Side-chain substitutions in a minibinder against a DUF3969 family protein

The target is a DUF3969 family protein from Bacillota, and the sequence used here may represent a single domain of it.

Target sequence: MKLIIEIDNDTYLQSYLSILSIGVLECLEKKLISYDDAMNILYFPGIIDKFEEIFPDLGNALHLGTELEDVAELIPEKLAQSICEIRKLNSKSIKFDASKKQHVFYKLI

The site is mostly helical. It combines hydrophobic residues, including Val71, Leu74 and the loop residue Ile75, with the acidic Glu67, Asp70, Glu73 and Glu77 and the basic Lys78. The binder has 74 residues.

Starting binder sequence: MSEKEEKEVERELKNAKTIKEAGLVLQRFIPVMTPREDIEYIRKYAKEQVGDPEGQKKFIKELVKAGKEALAAQ

Folding the sequences together gives this model.
Amino acid sequence: MKLIIEIDNDTYLQSYLSILSIGVLECLEKKLISYDDAMNILYFPGIIDKFEEIFPDLGNALHLGTELEDVAELIPEKLAQSICEIRKLNSKSIKFDASKKQHVFYKLI
Amino acid sequence: MSEKEEKEVERELKNAKTIKEAGLVLQRFIPVMTPREDIEYIRKYAKEQVGDPEGQKKFIKELVKAGKEALAAQ
């Protein structure tokens, strides 16, 4: 079974990924997932440079997410600060407009 | 960090003669660095000191340990 998610609006794309990022942080803090799981779900380096260019707050949040394991290992006293900053950036990136038009589409195949 | 602080940390790291001195510099600048800046400076310094990736990983651990020990001794 494969799920395809199509998002055809930049505002909804930012909001969708930011909501997912907050969820990933919650799971990390509750030890429901590993840092490797978080990187496989969302914090992968592939397209982050493009997001930083187009969506600076979201892109910066994702970049910080890729570094969480290193922060935990090397400067653990700043781990809470990193998580807080990611959450702050994601919260700023959550924007829904009043258009009532659907922009997030799910396909099971 | 400010541009002035960036130049200062780079100058102090260049002048550091031991792993303990370099580690102490990095520890002293933690309060003015973001977590991203901390990781970048640690990795950059290790890359300048050790040529192979495996050696860099070991060096980073020793660098952070030495700096914390040096700071605690003050």

Each candidate is made from, and compared with, the best design so far, called the parent. All structures and outcomes are computed predictions, and none has been checked by experiment.

Candidate 1 combines Gln27Met and Asp38Glu. Binder Gln27 has no lasting contact with the target, whereas Asp38 rests against target Ile75 and forms a salt bridge with Lys78. The pair is predicted to be neutral, and the parent stays. Met27 also finds no steady partner, and Glu38 keeps only the Ile75 contact. A new hydrogen bond from binder Lys68 to the target's Leu74 backbone may offset the lost bridge.

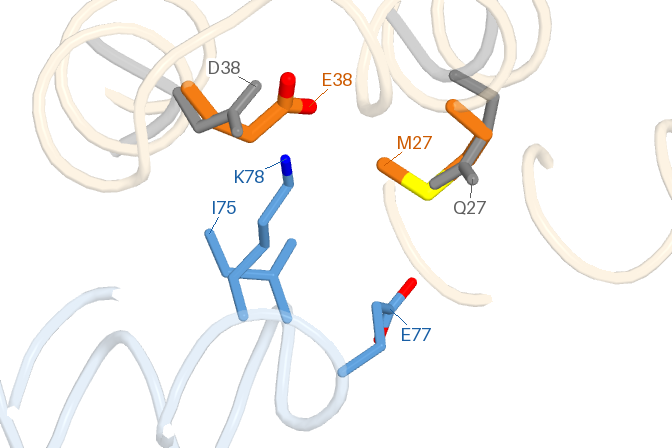
Asp38Glu and Gln27Met are shown with target Ile75, Glu77 and Lys78, with old side chains gray, new ones orange and target residues blue. Only one of the repeated predictions is pictured each time, with dashes for its possible hydrogen bonds; the description keeps to bonds found in a majority of the models.

Candidate 2 carries Ile39Ala, at a position in the binder's third helix that lies against target Asp70, Val71 and Ile75. It ranks far worse and is discarded. The variant cannot be placed reliably on the target, probably because a methyl group covers too little of the hydrophobic surface.

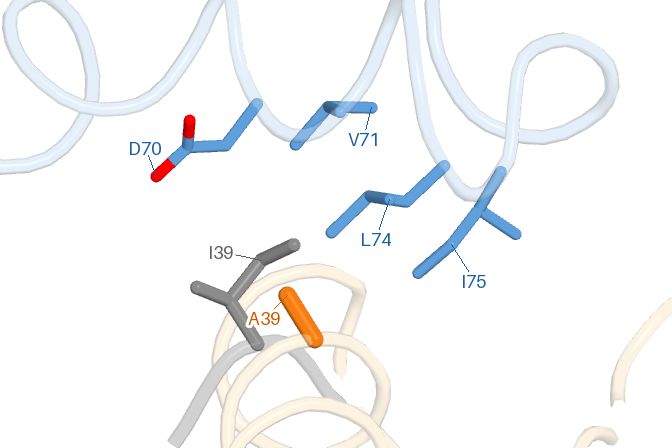
Ile39Ala is shown with target Asp70, Val71, Leu74 and Ile75.

Candidate 3 joins Ile39Thr to Pro35Leu, replacing a proline that touches target Lys78 and Gln81. It scores far below the parent, with no dependable bound structure. Threonine may be too small and polar for its surroundings, but the two effects cannot be separated.

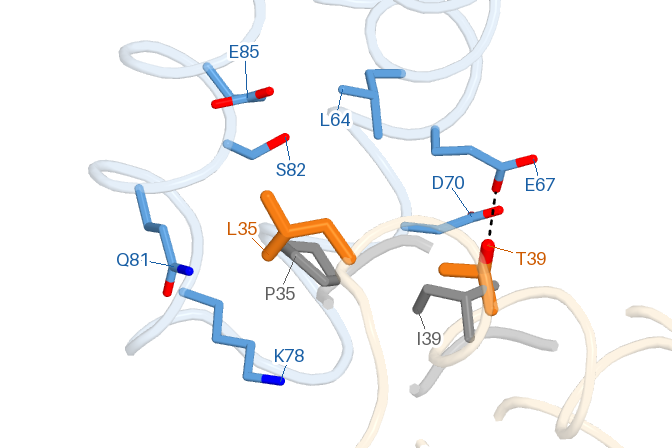
Pro35Leu and Ile39Thr appear with target Glu67, Asp70, Lys78 and Gln81.

In candidate 4, Arg36Lys replaces an arginine that pairs with target Glu52 and both touches and hydrogen-bonds to His63. The ranking is essentially unchanged, so the parent is retained. Lys36 lies against target Leu64 instead. Binder Glu40 no longer sits near the like-charged target Glu67, and binder Lys68 gains a hydrogen bond to the Leu74 backbone. The arginine's contacts thus seem replaceable.

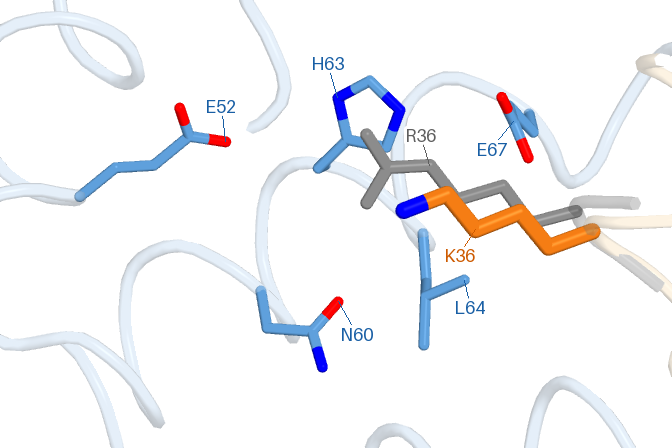
Arg36Lys is drawn with target Glu52, His63, Leu64 and Glu67.

Candidate 5 makes the substitution Lys68Ile in the fourth helix, where the lysine forms a salt bridge with target Glu77. This is predicted to be deleterious and is not kept. The new contacts are uncertain, but isoleucine cannot pair with a carboxylate, which plausibly explains the cost.

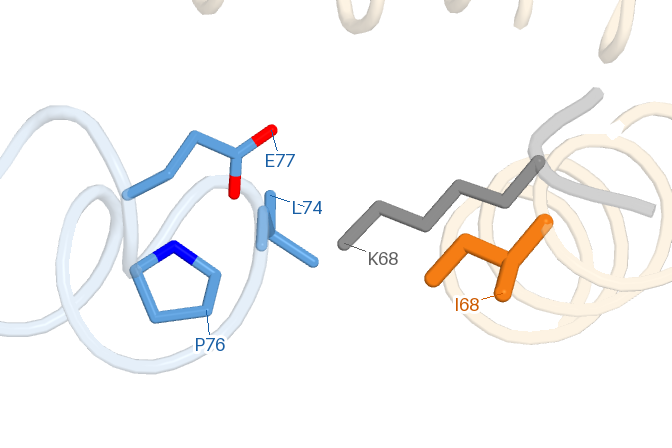
Lys68Ile is shown with target Leu74, Pro76 and Glu77.

Candidate 6 combines Pro35Gln with Ile30Trp. Binder Ile30, in the second helix, leans on target Lys78 and makes a backbone hydrogen bond to it. Predicted binding is far worse, and no clear docking emerges. Both replacements are larger than the originals, so either might crowd that lysine.

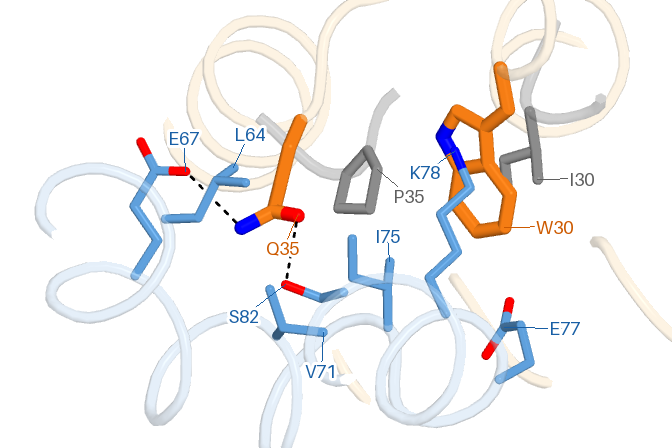
Pro35Gln and Ile30Trp appear with target Val71, Ile75, Lys78 and Ser82.

Candidate 7, Pro35Ile, changes only the proline beside target Lys78 and Gln81. It ranks worse than the parent. Although its placement is unresolved, this single substitution suggests that proline's compact, rigid ring offers something that hydrophobicity alone does not.

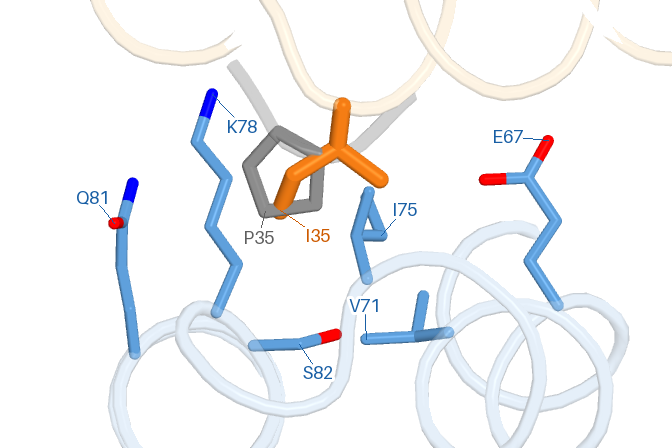
Pro35Ile is drawn with target Ile75, Lys78, Gln81 and Ser82.

Candidate 8 pairs Pro35Ser with Arg43Asn, at an arginine that forms a salt bridge with target Asp70. The combination is predicted to be strongly deleterious and yields no trustworthy complex. Loss of the ring, the charge or both could be responsible.

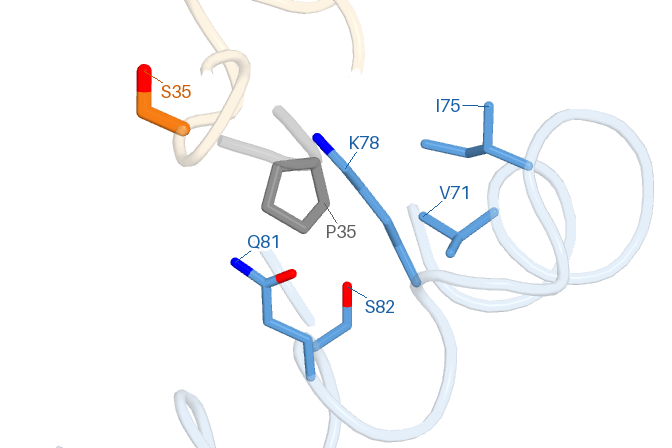
Pro35Ser is overlaid on the parent's bound position, with target Lys78, Gln81 and Ser82.

Candidate 9 carries Met33Arg and Lys61Asn. Binder Met33, in a loop, makes a backbone hydrogen bond to target Lys78, while binder Lys61 pairs with target Glu73. The candidate scores below the parent, and its orientation is uncertain. Arginine may repel Lys78, and asparagine cannot supply the salt bridge.

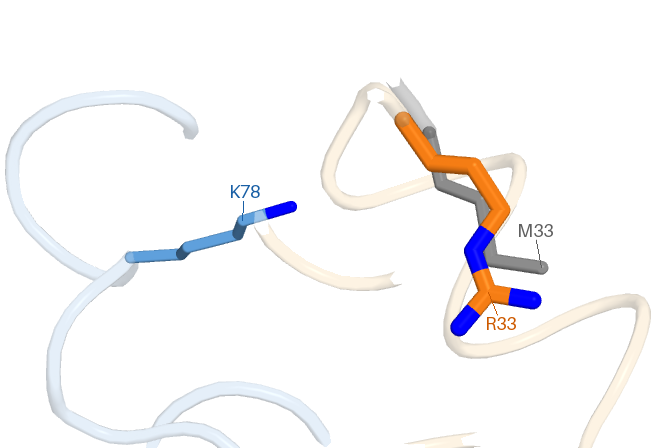
Met33Arg is shown with target Lys78.

In candidate 10, Ile30Asp and Lys68Met alter residues that contact target Lys78 and Glu77, respectively. It is predicted to bind worse, with no reliable interface to inspect. Removing the charge at position 68 may matter, as with Lys68Ile, though Asp30 could also contribute.

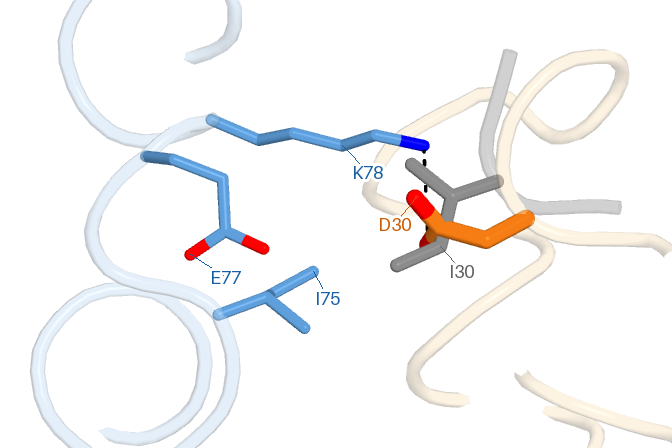
Ile30Asp appears with target Ile75, Glu77 and Lys78.

Candidate 11 combines Ile30Pro, beside target Lys78, with Ile39Thr, over target Asp70, Val71 and Ile75. It ranks far worse and has no well-defined bound position. Proline could distort the second helix, and the large drop in both candidates containing Thr39 is consistent with a need for hydrophobic bulk there.

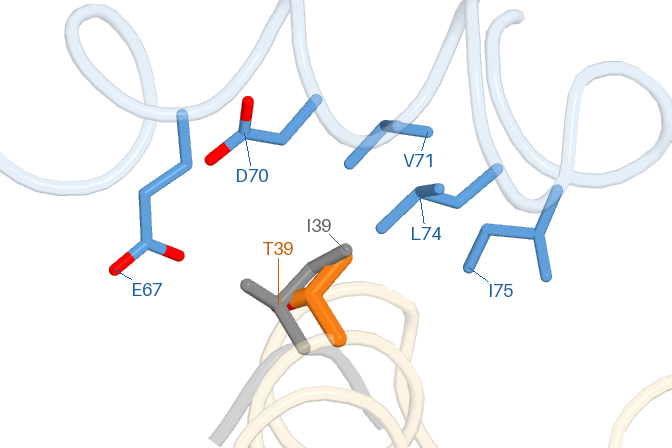
Ile39Thr is drawn with target Asp70, Val71, Leu74 and Ile75.

Candidate 12 introduces Pro35Trp, next to target Lys78 and Gln81, and Val64Tyr, at a binder valine that only grazes target Leu74. It scores far below the parent. Either aromatic ring might obstruct close approach, but the modelled complex is too uncertain to show this.

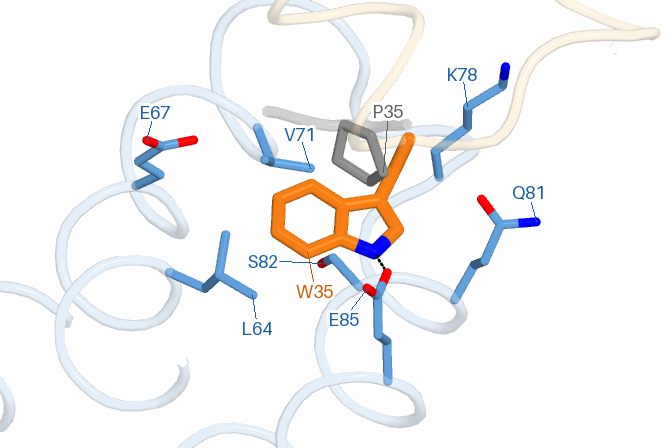
Pro35Trp is shown with target Val71, Lys78, Gln81 and Ser82.

In candidate 13, Met33Glu and Arg43Tyr replace partners of target Lys78 and Asp70, respectively. The predicted effect is strongly deleterious, so the starting design remains the parent. No contacts can be assigned with confidence. As in candidate 8, losing the Asp70 salt bridge is a possible cause, confounded by a second substitution.

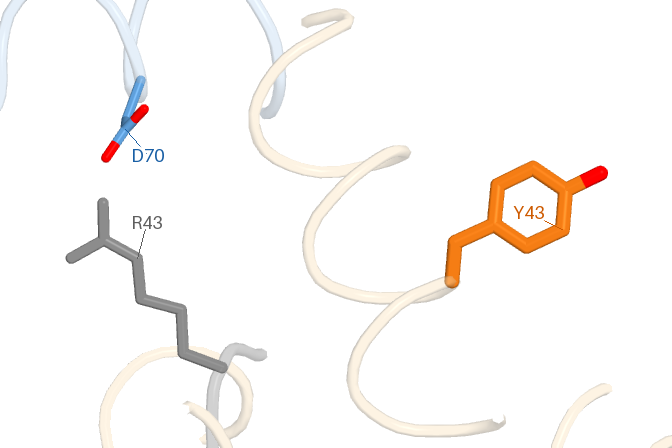
Arg43Tyr is overlaid on the parent's bound position, with target Asp70.

Candidate 14 makes the single substitution Val64Asp, at the valine that brushes target Leu74. It ranks better and becomes the parent. Asp64 sits against Leu74, binder Lys68 hydrogen-bonds to that leucine's backbone, and binder Ile30 reaches target Ile75. Aspartate is not an obvious partner for leucine, so the benefit may come from a small shift in how the binder sits.

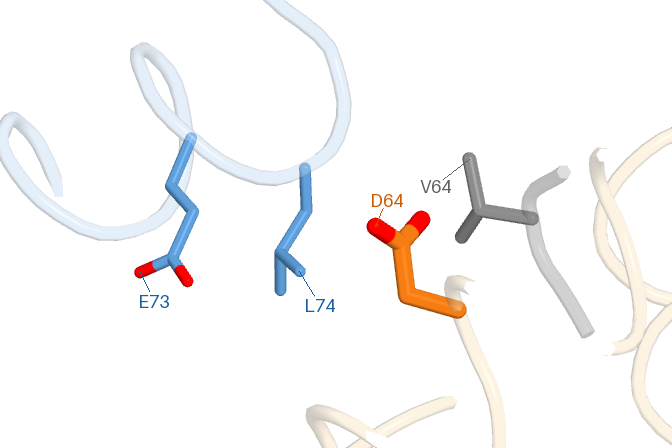
Val64Asp appears with target Glu73 and Leu74.

Candidate 15 adds Ile30Ala and Arg36Ser. In this parent, Ile30 touches target Ile75 and makes its backbone bond to Lys78. Arg36 pairs with target Glu52, hydrogen-bonds to Asn60 and His63, and rests on His63 and Leu64. Together the substitutions are predicted to be beneficial, and both are carried forward.

Ala30 preserves the backbone bond, and Ser36 hydrogen-bonds to target Glu67. That glutamate loses its salt bridge with binder Arg43 but is no longer close to binder Glu40. Binder Lys68 regains its bridge to target Glu77, while Asp64 leaves Leu74. The new bonds and reduced repulsion may outweigh the losses, although neither substitution can be credited alone.

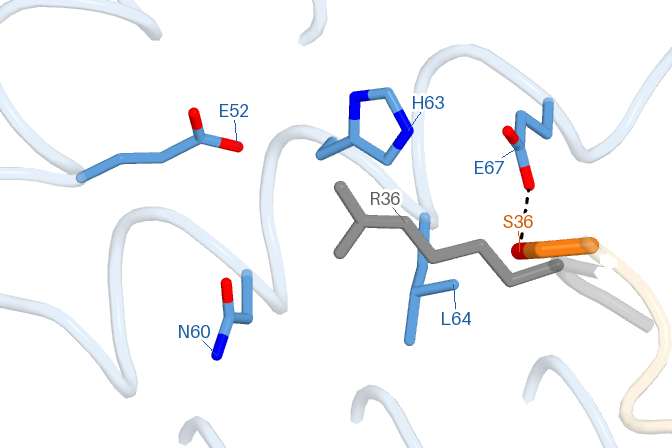
Arg36Ser is drawn with target Glu52, Asn60, His63, Leu64 and Glu67.

Candidate 16 combines Ile39Leu with the reversion Asp64Val. Binder Ile39 now contacts target Asp70, Val71, Leu74 and Ile75, whereas Asp64 has no persistent partner. The candidate scores above the parent and replaces it. Leu39 exchanges the Val71 contact for one with Glu67, Val64 lightly touches Leu74, and binder Lys61 recovers its bridge to target Glu73. Leucine's different branching may suit this surface, but the reversion could also help in the altered background.

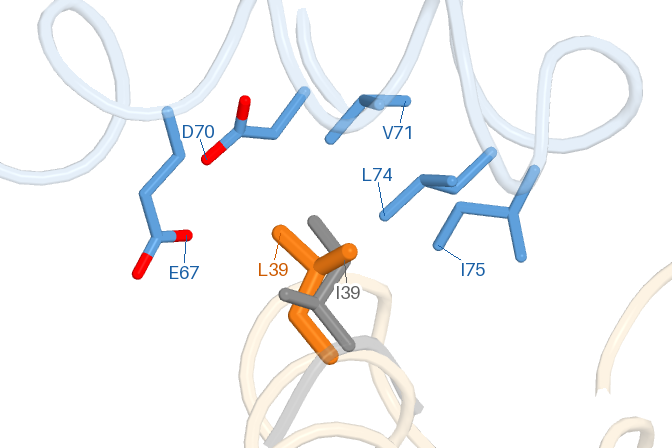
Ile39Leu is shown with target Glu67, Asp70, Val71, Leu74 and Ile75.

Candidate 16 is the best design overall. It ranks far better than the start, has a confidently predicted interface, and differs from the start by Ile30Ala, Arg36Ser and Ile39Leu.

Final binder sequence: MSEKEEKEVERELKNAKTIKEAGLVLQRFAPVMTPSEDLEYIRKYAKEQVGDPEGQKKFIKELVKAGKEALAAQ

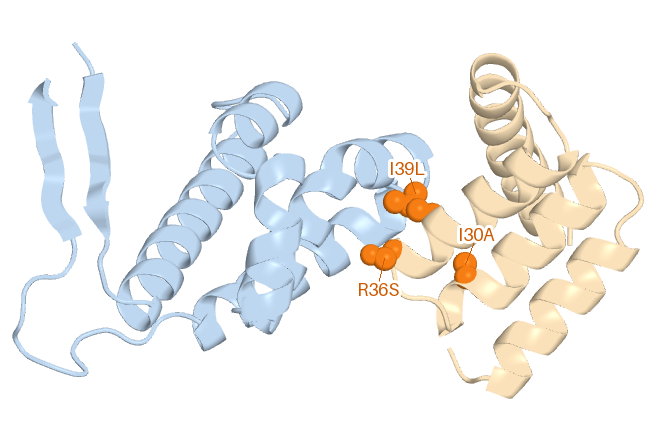
The final complex shows the target in pale blue and the binder in pale orange, with the side chains of Ala30, Ser36 and Leu39 as orange spheres.

The predictions favor a binder that covers target Leu74 and Ile75 with sizeable aliphatic side chains, here Leu39 and Ile60, and sets Pro35 against target Lys78, Gln81 and Ser82. Around this core they favor complementary charges: binder Arg43, Lys61 and Lys68 meet target Asp70, Glu73 and Glu77, respectively. Target Lys78 is held by backbone hydrogen bonds with binder positions 30 and 33, and by an apparently dispensable salt bridge with Asp38. Alanine at 30 and a small polar serine at 36 are favored as a pair, while position 64 accommodates valine or aspartate.

The clearest choices to avoid are alanine at 39 and isoleucine at 35 or 68. Paired substitutions argue, less directly, against threonine at 39, other replacements of Pro35, large aromatics at 30 or 64, and removing the positive charge at 43 or 61.